The target was a DUF6891 domain-containing protein from Gordonia.

Target sequence: MSVDFYSAPPTYSVPADWKLSDEDREYLTDQTWQLVLRGTDDVEEYLELFEEELDTAGVSEETATDFFESVIDQRRKQQASWGDVPKSRLTEAFAELATIGVVAREDFTCCGTCGSSEIFDERDDSREWRGYVFYHSQDTDGIFDSRQTYLGYGAFLPAYFTEEQWVAFSDAQKDAEYERIVRDLMAEVRTVLERHDIAVEWSGDLAVRIRLDNVDYVAMMPAAS

Starting minibinder sequence: LAKMMRRLGKQFYFVKKQTASPRVHLRLNDIYSRIDSAFDFAVQSGDPDELEAVIEEKLAELAEIAEEEGLDIPVDEIGDLLWDEVEREFQ

Backbone model:
Amino acid sequence: MSVDFYSAPPTYSVPADWKLSDEDREYLTDQTWQLVLRGTDDVEEYLELFEEELDTAGVSEETATDFFESVIDQRRKQQASWGDVPKSRLTEAFAELATIGVVAREDFTCCGTCGSSEIFDERDDSREWRGYVFYHSQDTDGIFDSRQTYLGYGAFLPAYFTEEQWVAFSDAQKDAEYERIVRDLMAEVRTVLERHDIAVEWSGDLAVRIRLDNVDYVAMMPAAS
Amino acid sequence: LAKMMRRLGKQFYFVKKQTASPRVHLRLNDIYSRIDSAFDFAVQSGDPDELEAVIEEKLAELAEIAEEEGLDIPVDEIGDLLWDEVEREFQ
Repeated sequence: MSVDFYSAPPTYSVPADWKLSDEDREYLTDQTWQLVLRGTDDVEEYLELFEEELDTAGVSEETATDFFESVIDQRRKQQASWGDVPKSRLTEAFAELATIGVVAREDFTCCGTCGSSEIFDERDDSREWRGYVFYHSQDTDGIFDSRQTYLGYGAFLPAYFTEEQWVAFSDAQKDAEYERIVRDLMAEVRTVLERHDIAVEWSGDLAVRIRLDNVDYVAMMPAAS
Repeated sequence: LAKMMRRLGKQFYFVKKQTASPRVHLRLNDIYSRIDSAFDFAVQSGDPDELEAVIEEKLAELAEIAEEEGLDIPVDEIGDLLWDEVEREFQ
């Protein structure tokens, strides 16, 4: 079924009486909607992200909170009309990556640096994890705009070497071994993604993220508490 | 760093609103992504040399896009955001 998961209601906009330039009005209108597209109901995050725009507009935290809560309600109303929503191909692919020992996280943290640091704590005791992929919140926004996103990735070295083996390598050997391991693992990741009809573009350069095309992201709002 | 990347995203948002071209949007998304990964690599390694080269390359590419496509891209302002963050992280 072809359901429009992304469009805001036709009358949706930040309140007309907020004192914003036309550009900032359009920006804040769009960005507020993108937050609920990602499924967040975190008012404190909203106020933090847009502090500068809200201050410029002279909008109190209470007024901004009331607005964001109304936007959350608008999104919940849309979702109530959808019936059963199947998981996206990207969500299904990410679930399969766990079966090959890859920690895979959608909409994970706010940037590449945060994601690369925090993903190590996403491992649990269920298996020996080989590596990871993630896309962060700003990568998620690209899905809404262009149906494309970018993966950060890496390997968890303890799955491959003892500490004793690793410290015995020269710096050049460490680089070569890590590069080989990551390339081999990401080839397996690519195979999984492509089985789910996800287009994958990657140069093979570890400094460059993997681009995914033809992807969707649909997050259900948390239940009202 | 996350705050700088958010402000960079706002600049890219306004550039993207100037054109409907999927090809130009793809180029802009690739530039944003390359800057993101370059900062990540530099922070992990503690060595900003590649990051600085990427910044110079991508600012030049933004200037090329602006001329080629007739877009108003605030390359100097974007550069200020990026270089200020390099200083904060590595100075």

All structures and effects on binding described here were predicted computationally, and none was measured in a laboratory.

## Candidate 1

As long as it carried His25Lys/Phe39Trp, the binder was predicted to stay level with the starting design, which remained the reference. Both positions lay at the edge of the interface on helix 2. Lys25 grazed target Asp145, as histidine had, and also Ser146, while either aromatic ring at position 39 only brushed target Thr113.

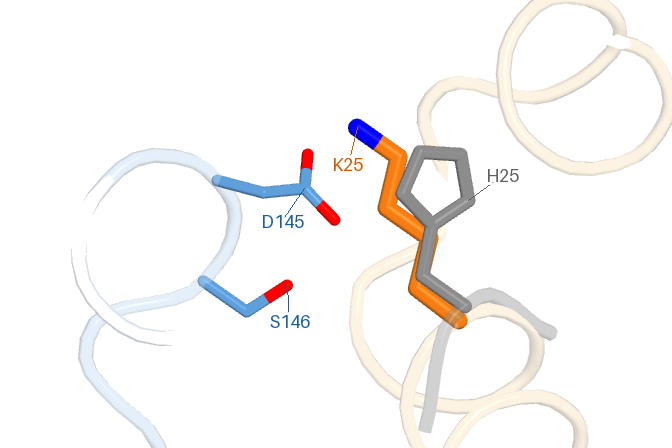
His25Lys with target Asp145 and Ser146, showing the old side chain in gray, the new one in orange and target residues in blue. The close-ups each come from a single predicted structure, whose polar contacts are dashed; the discussion ignores those that don't recur across predictions.

## Candidate 2

Relative to the reference, Phe14Leu/Asp36Ile made the design a far poorer predicted binder. On helix 1, Leu14 kept the contact with target Glu23 but not with Tyr27. On helix 2, Asp36 had formed a salt bridge with target Arg209 and hydrogen bonds with His136 and the Gly112 backbone, none of which a nonpolar isoleucine could supply. Either mutation could have contributed.

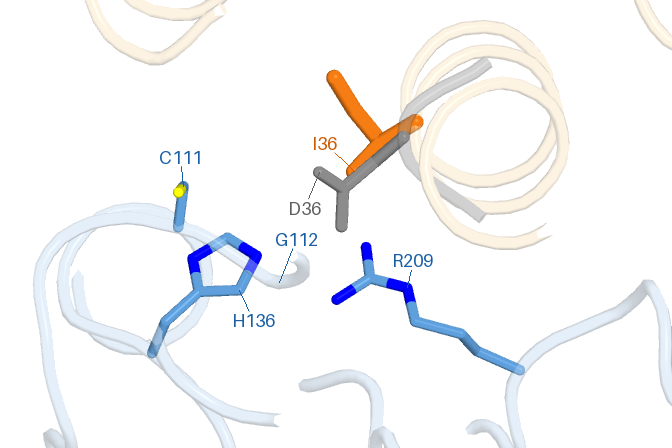
Asp36Ile with target Cys111, Gly112, His136 and Arg209.

## Candidate 3

Met5Gln/Tyr32His had little consequence for predicted complex formation and was not kept. Gln5, on helix 1, remained marginal, skimming target Cys111 as well as Gln138. His32, on helix 2, lost the tyrosine's packing and hydrogen bond with target Gln138. Binder Asp36 also lost its hydrogen bonds, while binder Asp40 gained one to target Thr113. The contacts did not explain why these losses were tolerated.

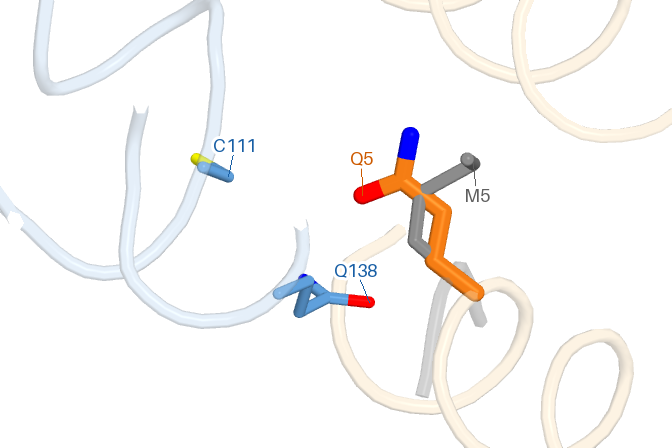
Met5Gln with target Cys111 and Gln138.

## Candidate 4

Introduced into the binder, Leu1Met/Phe41Leu improved predicted binding, and this candidate became the reference. Phe41, on helix 2, had made no stable target contact, whereas Leu41 rested against target Ala207. At the N-terminus, Met1 only grazed target Cys111 and Thr113, where leucine had packed against Thr113. Binder Lys16 lost its salt bridge to target Asp145. The new hydrophobic contact may have helped, but the mutations were not separated here.

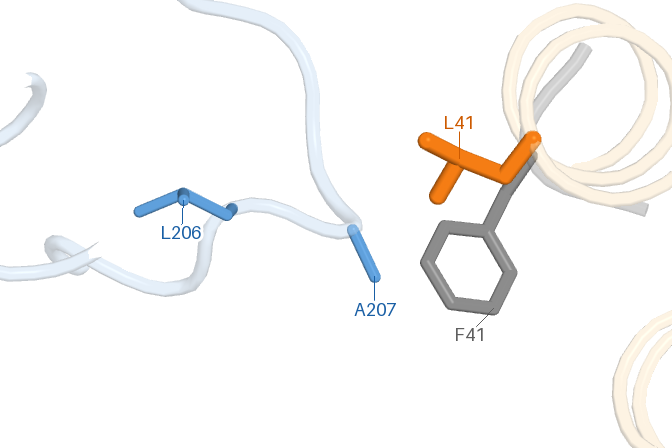
Phe41Leu with target Leu206 and Ala207.

## Candidate 5

For Arg34Trp/Asp36Thr, the predicted outcome was a large loss of affinity against the new reference. Neither replacement on helix 2 engaged the target consistently. Arg34 had packed against target Ala207 and hydrogen-bonded to its backbone, and Asp36 had held target Gly112, His136 and Arg209. Binder Ser37 also let go of target Ala207 and Arg209, suggesting that the local polar network had come apart.

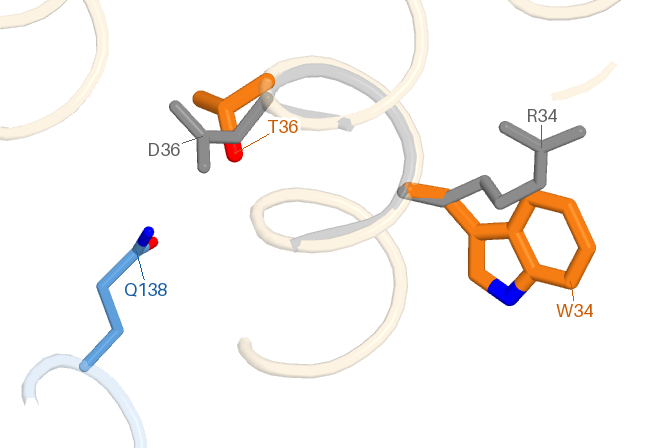
Arg34Trp/Asp36Thr with target Gln138, the old binder superimposed on the new pose.

## Candidate 6

Given Met1Asp/Tyr13Leu, the binder was expected to bind far worse than the reference. Tyr13, on helix 1, had packed against target Tyr27 and Asp30 and hydrogen-bonded to that aspartate and the Glu26 backbone. Leucine, shorter and nonpolar, kept only the Tyr27 contact, and the terminal Asp1 made no lasting contact. Binder Asp30 also lost its salt bridge to target Arg211. The missing polar bonds were a plausible cause, although Met1Asp may have shared responsibility.

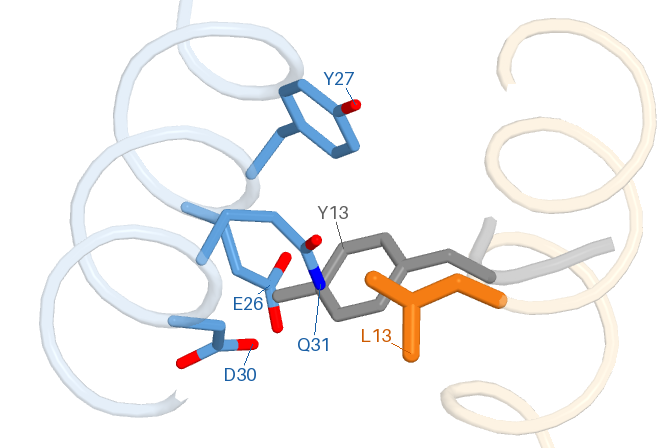
Tyr13Leu with target Glu26, Tyr27, Asp30 and Gln31.

## Candidate 7

With Asp36Lys/Gln44Glu included, the binder was predicted to fall far short of the reference. Lys36 lay against target Cys110 instead of bonding to Gly112, His136 and Arg209. Further along helix 2, Glu44 lost the glutamine's faint contact with target Ser116. The binder shifted on the target, possibly because a positive side chain had replaced the acidic partner of Arg209.

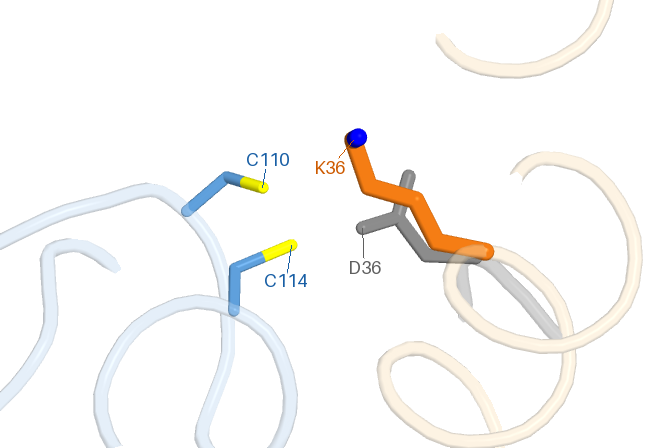
Asp36Lys with target Cys110 and Cys114, the old binder superimposed on the new pose.

## Candidate 8

Compared with the reference, Asp36Tyr/Leu41Ala gave a poorer predicted binder. Tyr36 exchanged the aspartate's polar bonds for packing against target Cys110 and Cys114, and the small Ala41 no longer reached target Ala207. The binder again moved, and its Lys17 lost a salt bridge to target Asp30. The new aromatic packing apparently did not make up for what was removed.

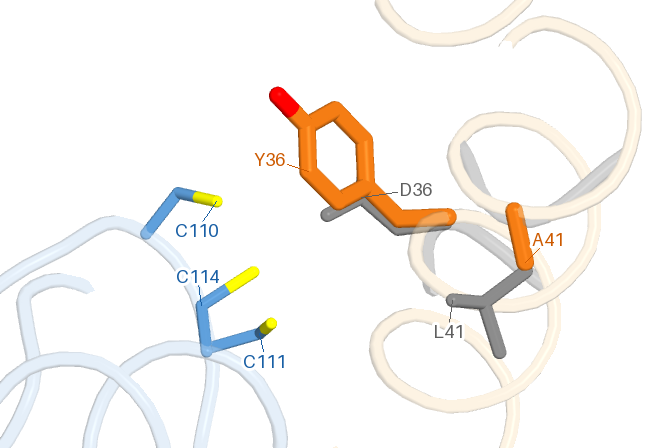
Asp36Tyr/Leu41Ala with target Cys110, Cys111 and Cys114, the old binder superimposed on the new pose.

## Candidate 9

Tyr13Lys/Leu41Gln made little difference to modelled complex formation, and the reference stood. Lys13 lost the tyrosine's hydrogen bonds but stayed against target Tyr27, reached Gln31 and formed a salt bridge with Asp141. Gln41 traded packing against target Ala207 for a hydrogen bond to the Leu206 backbone. At both positions, new polar interactions may have offset those given up.

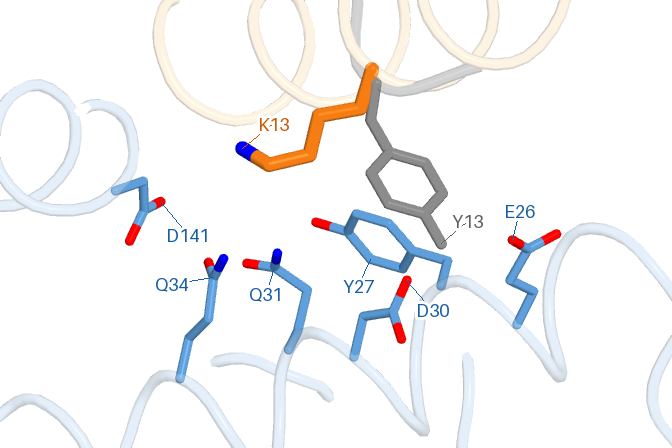
Tyr13Lys with target Glu26, Tyr27, Asp30, Gln31, Gln34 and Asp141.

## Candidate 10

Introduced into the reference, Arg34Tyr/Asp36Ala was a major setback for predicted binding. Neither new residue maintained contact with the target, so the bonds from these positions to target Ala207, Gly112, His136 and Arg209 disappeared. The binder was displaced, and its Asn29 lost a hydrogen bond to target Gln148. As in candidate 5, the contributions of positions 34 and 36 could not be distinguished.

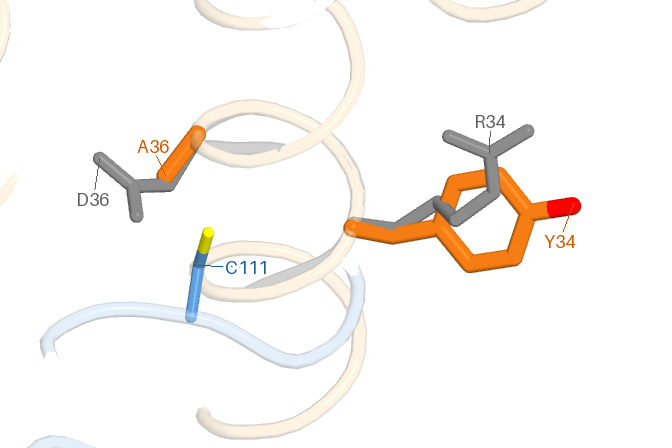
Arg34Tyr/Asp36Ala with target Cys111, the old binder superimposed on the new pose.

## Candidate 11

For Arg7Glu/Leu41Met, the prediction was essentially unchanged affinity, and neither mutation was retained. Arg7, on helix 1, had only brushed target Glu52 in the reference. Glu7 placed a like charge near that residue, and binder Lys10 lost its salt bridge to target Asp24, without evident net cost. Met41 preserved the packing against target Ala207, consistent with one aliphatic side chain standing in for another.

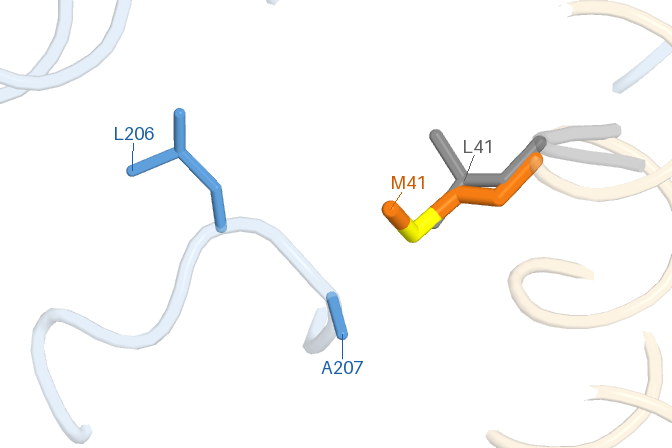
Leu41Met with target Leu206 and Ala207.

## Candidate 12

When given Ala2Val/Lys17Arg, the binder was expected to bind much like the reference, which was kept. Both mutations were conservative changes on helix 1. Val2 sat against target Cys110, as alanine had. Arg17 retained the packing and salt bridge with target Glu26 but lacked the lysine's bridge to target Asp30, which appeared dispensable in this setting.

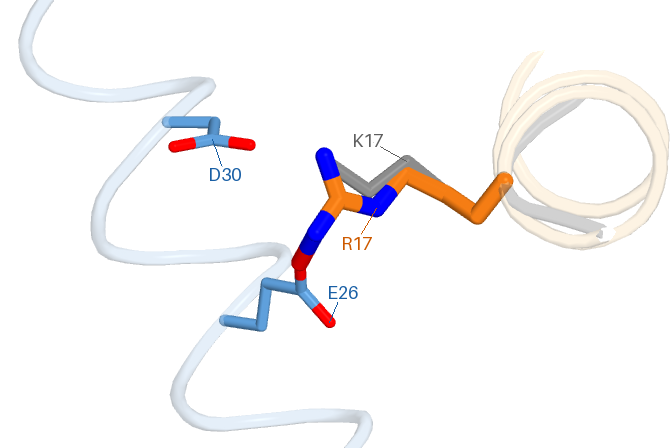
Lys17Arg with target Glu26 and Asp30.

## Candidate 13

As long as Asp30Glu/Tyr32Lys was included, the binder was predicted to outbind the reference, and it became the new reference. On helix 2, Glu30 kept the salt bridge to target Arg211 and the side-chain hydrogen bond to Tyr150. It lost the backbone hydrogen bond to Tyr150 but packed against that residue, plausibly owing to its extra methylene group. Lys32 hydrogen-bonded to target Gln138, as tyrosine had, and the backbone of binder Met5 gained a bond to the same glutamine.

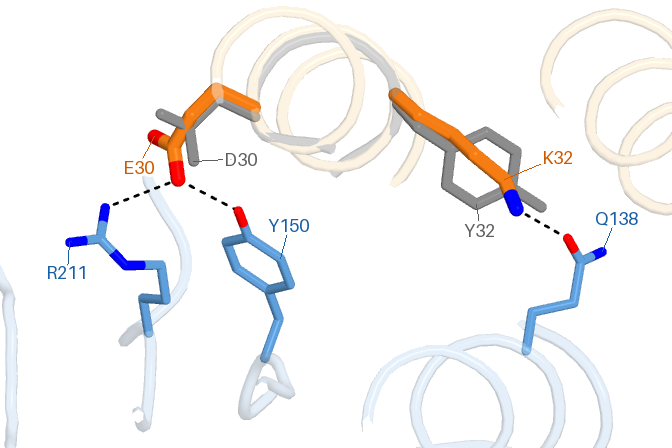
Asp30Glu/Tyr32Lys with target Gln138, Tyr150 and Arg211.

## Candidate 14

Relative to this reference, Phe14Asn/Asp36Asn produced a much poorer predicted binder. Asn14 hydrogen-bonded to target Glu23 but lost the ring's contact with Tyr27. Asn36, similar to aspartate in size but uncharged, only grazed target Arg209 and no longer bonded to Gly112 or His136. Binder Met5 and Lys32 also lost their bonds to target Gln138. This suggested that charge mattered at position 36, although the change at position 14 confounded the comparison.

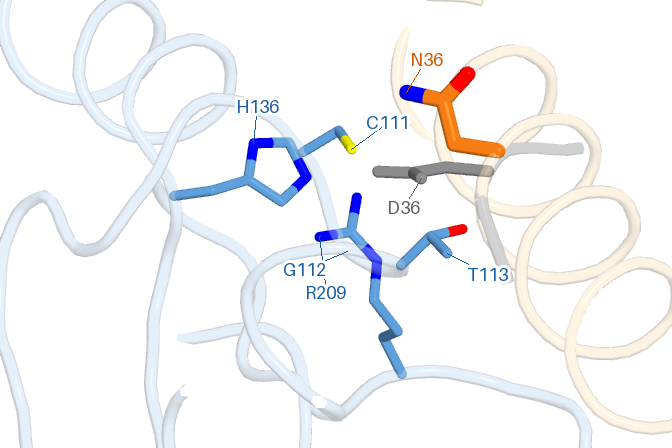
Asp36Asn with target Cys111, Gly112, Thr113, His136 and Arg209.

## Candidate 15

The consequence of Met5Asn/Glu30Trp for complex formation was a predicted loss. Trp30 lay against target Tyr150 and Val208 but lacked the glutamate's hydrogen bond to Tyr150 and salt bridge to Arg211. Asn5 packed against target Gln138, giving up the backbone bond to it and the methionine's contact with Cys111. The added packing seemed an inadequate substitute for the lost interactions.

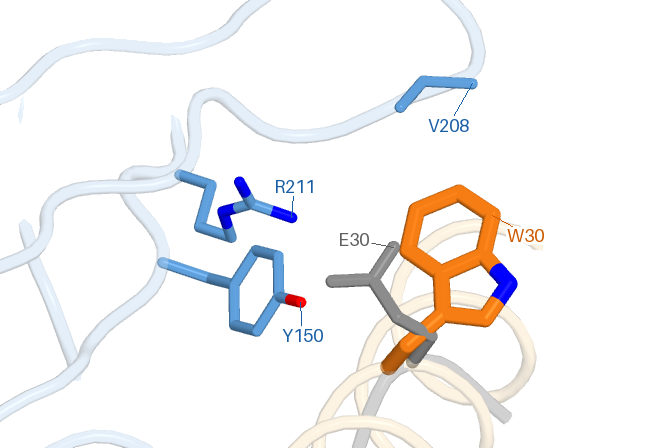
Glu30Trp with target Tyr150, Val208 and Arg211.

## Candidate 16

Placed in the reference, Tyr13Phe/Leu41Met was a setback for predicted binding. Phe13 packed against target Glu26, Tyr27 and Asp30 but, lacking the hydroxyl, made none of the tyrosine's hydrogen bonds. Binder Lys17 also lost its bridge to target Asp30. Met41 still contacted target Ala207 and had been tolerated in candidate 11, so the missing hydroxyl was the likelier cause.

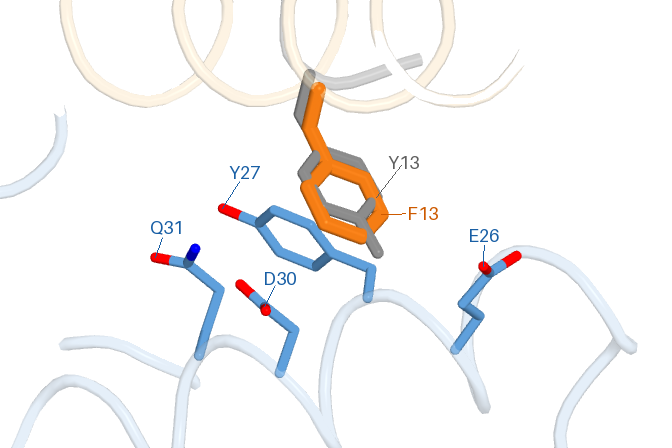
Tyr13Phe with target Glu26, Tyr27, Asp30 and Gln31.

## Candidate 17

For Met1Leu/Glu30Asp, the predicted outcome was lower affinity than the reference. Both mutations restored starting residues. Leu1 again packed against target Thr113. Binder Asp30 kept the bridge to target Arg211 and regained the backbone bond to Tyr150, but no longer packed against it. The result fitted a preference for the longer acid, although a contribution from position 1 could not be excluded.

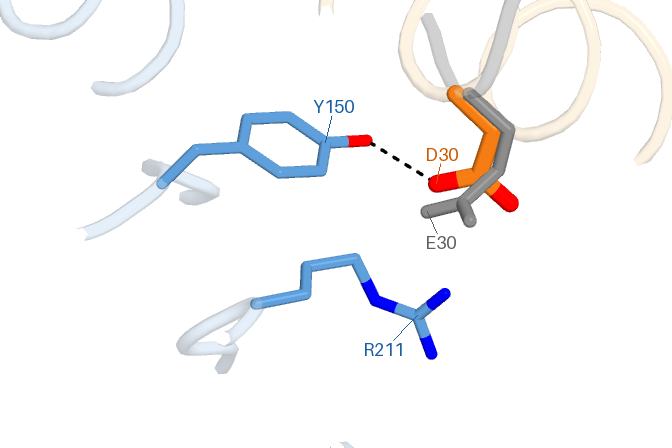
Glu30Asp with target Tyr150 and Arg211.

## Candidate 18

Given Ser33His/Asp40Asn, both on helix 2, the binder was expected to bind much worse than the reference. His33 stayed against target Tyr150 but hydrogen-bonded to Asp139 instead of Arg209. Asn40 kept the aspartate's contacts with target Gly112, Thr113 and Ser116 and added a bond to the Gly112 backbone. Binder Arg34 lost its bond to target Ala207, and binder Ser37 its packing against target Arg209. Bulk at position 33 may have disturbed this region, or the charge at position 40 may have mattered.

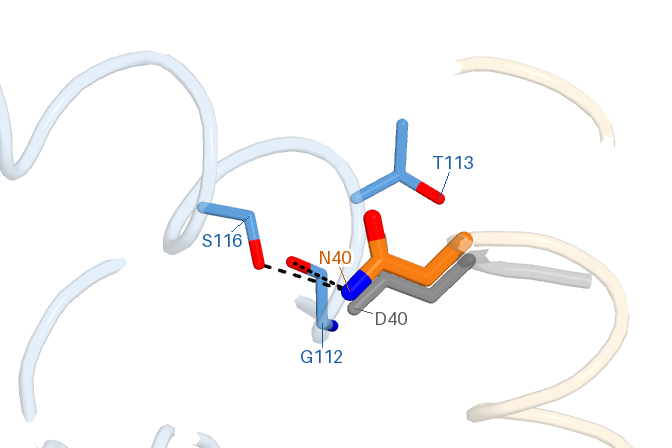
Asp40Asn with target Gly112, Thr113 and Ser116.

## Final design

The best design was candidate 13, which carried Leu1Met/Asp30Glu/Tyr32Lys/Phe41Leu. It was predicted to bind far better than the starting design, and its interface was modelled with confidence.

Final sequence: MAKMMRRLGKQFYFVKKQTASPRVHLRLNEIKSRIDSAFDLAVQSGDPDELEAVIEEKLAELAEIAEEEGLDIPVDEIGDLLWDEVEREFQ

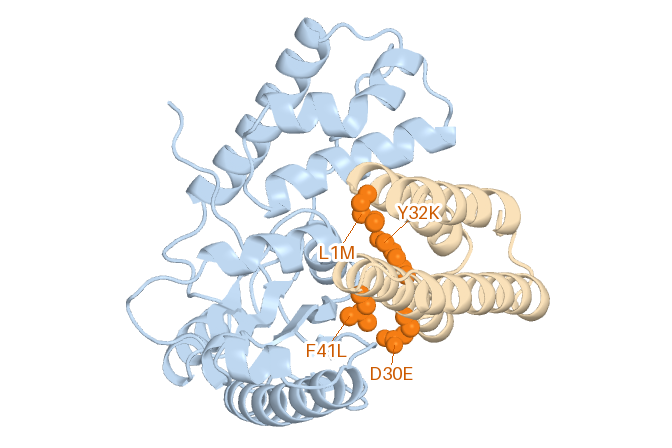
The final complex, with the target in pale blue, the binder in pale orange and side chains that differ from the start as orange spheres.

## What the predictions favored

On binder helix 2, the predictions favored acids facing the target's arginines. Asp36 engaged target Arg209, His136 and Gly112, and every candidate replacing it fared worse, although each carried a second mutation. Glu30 suited target Tyr150 and Arg211, alongside Lys32 at target Gln138. Binder Ser33, Arg34, Ser37 and Asp40 completed this polar surface. Position 41 accepted leucine or methionine against target Ala207, or glutamine bonded to the neighboring backbone.

On helix 1, position 13 favored a side chain that combined packing against target Tyr27 with a polar bond, as tyrosine and lysine did. Binder Phe14 also covered that ring, while binder Lys10 and Lys17 paired with target acids. Mutations at binder positions 2, 7, 25 and 39 were tolerated but brought no evident gain.

The predictions argued against replacing Asp36, even with asparagine, and against a purely nonpolar residue at position 13. More tentatively, because the mutations were paired, they disfavored losing the ring at position 14 or the acid at 30 or 40, and placing aromatic side chains at 33 or 34.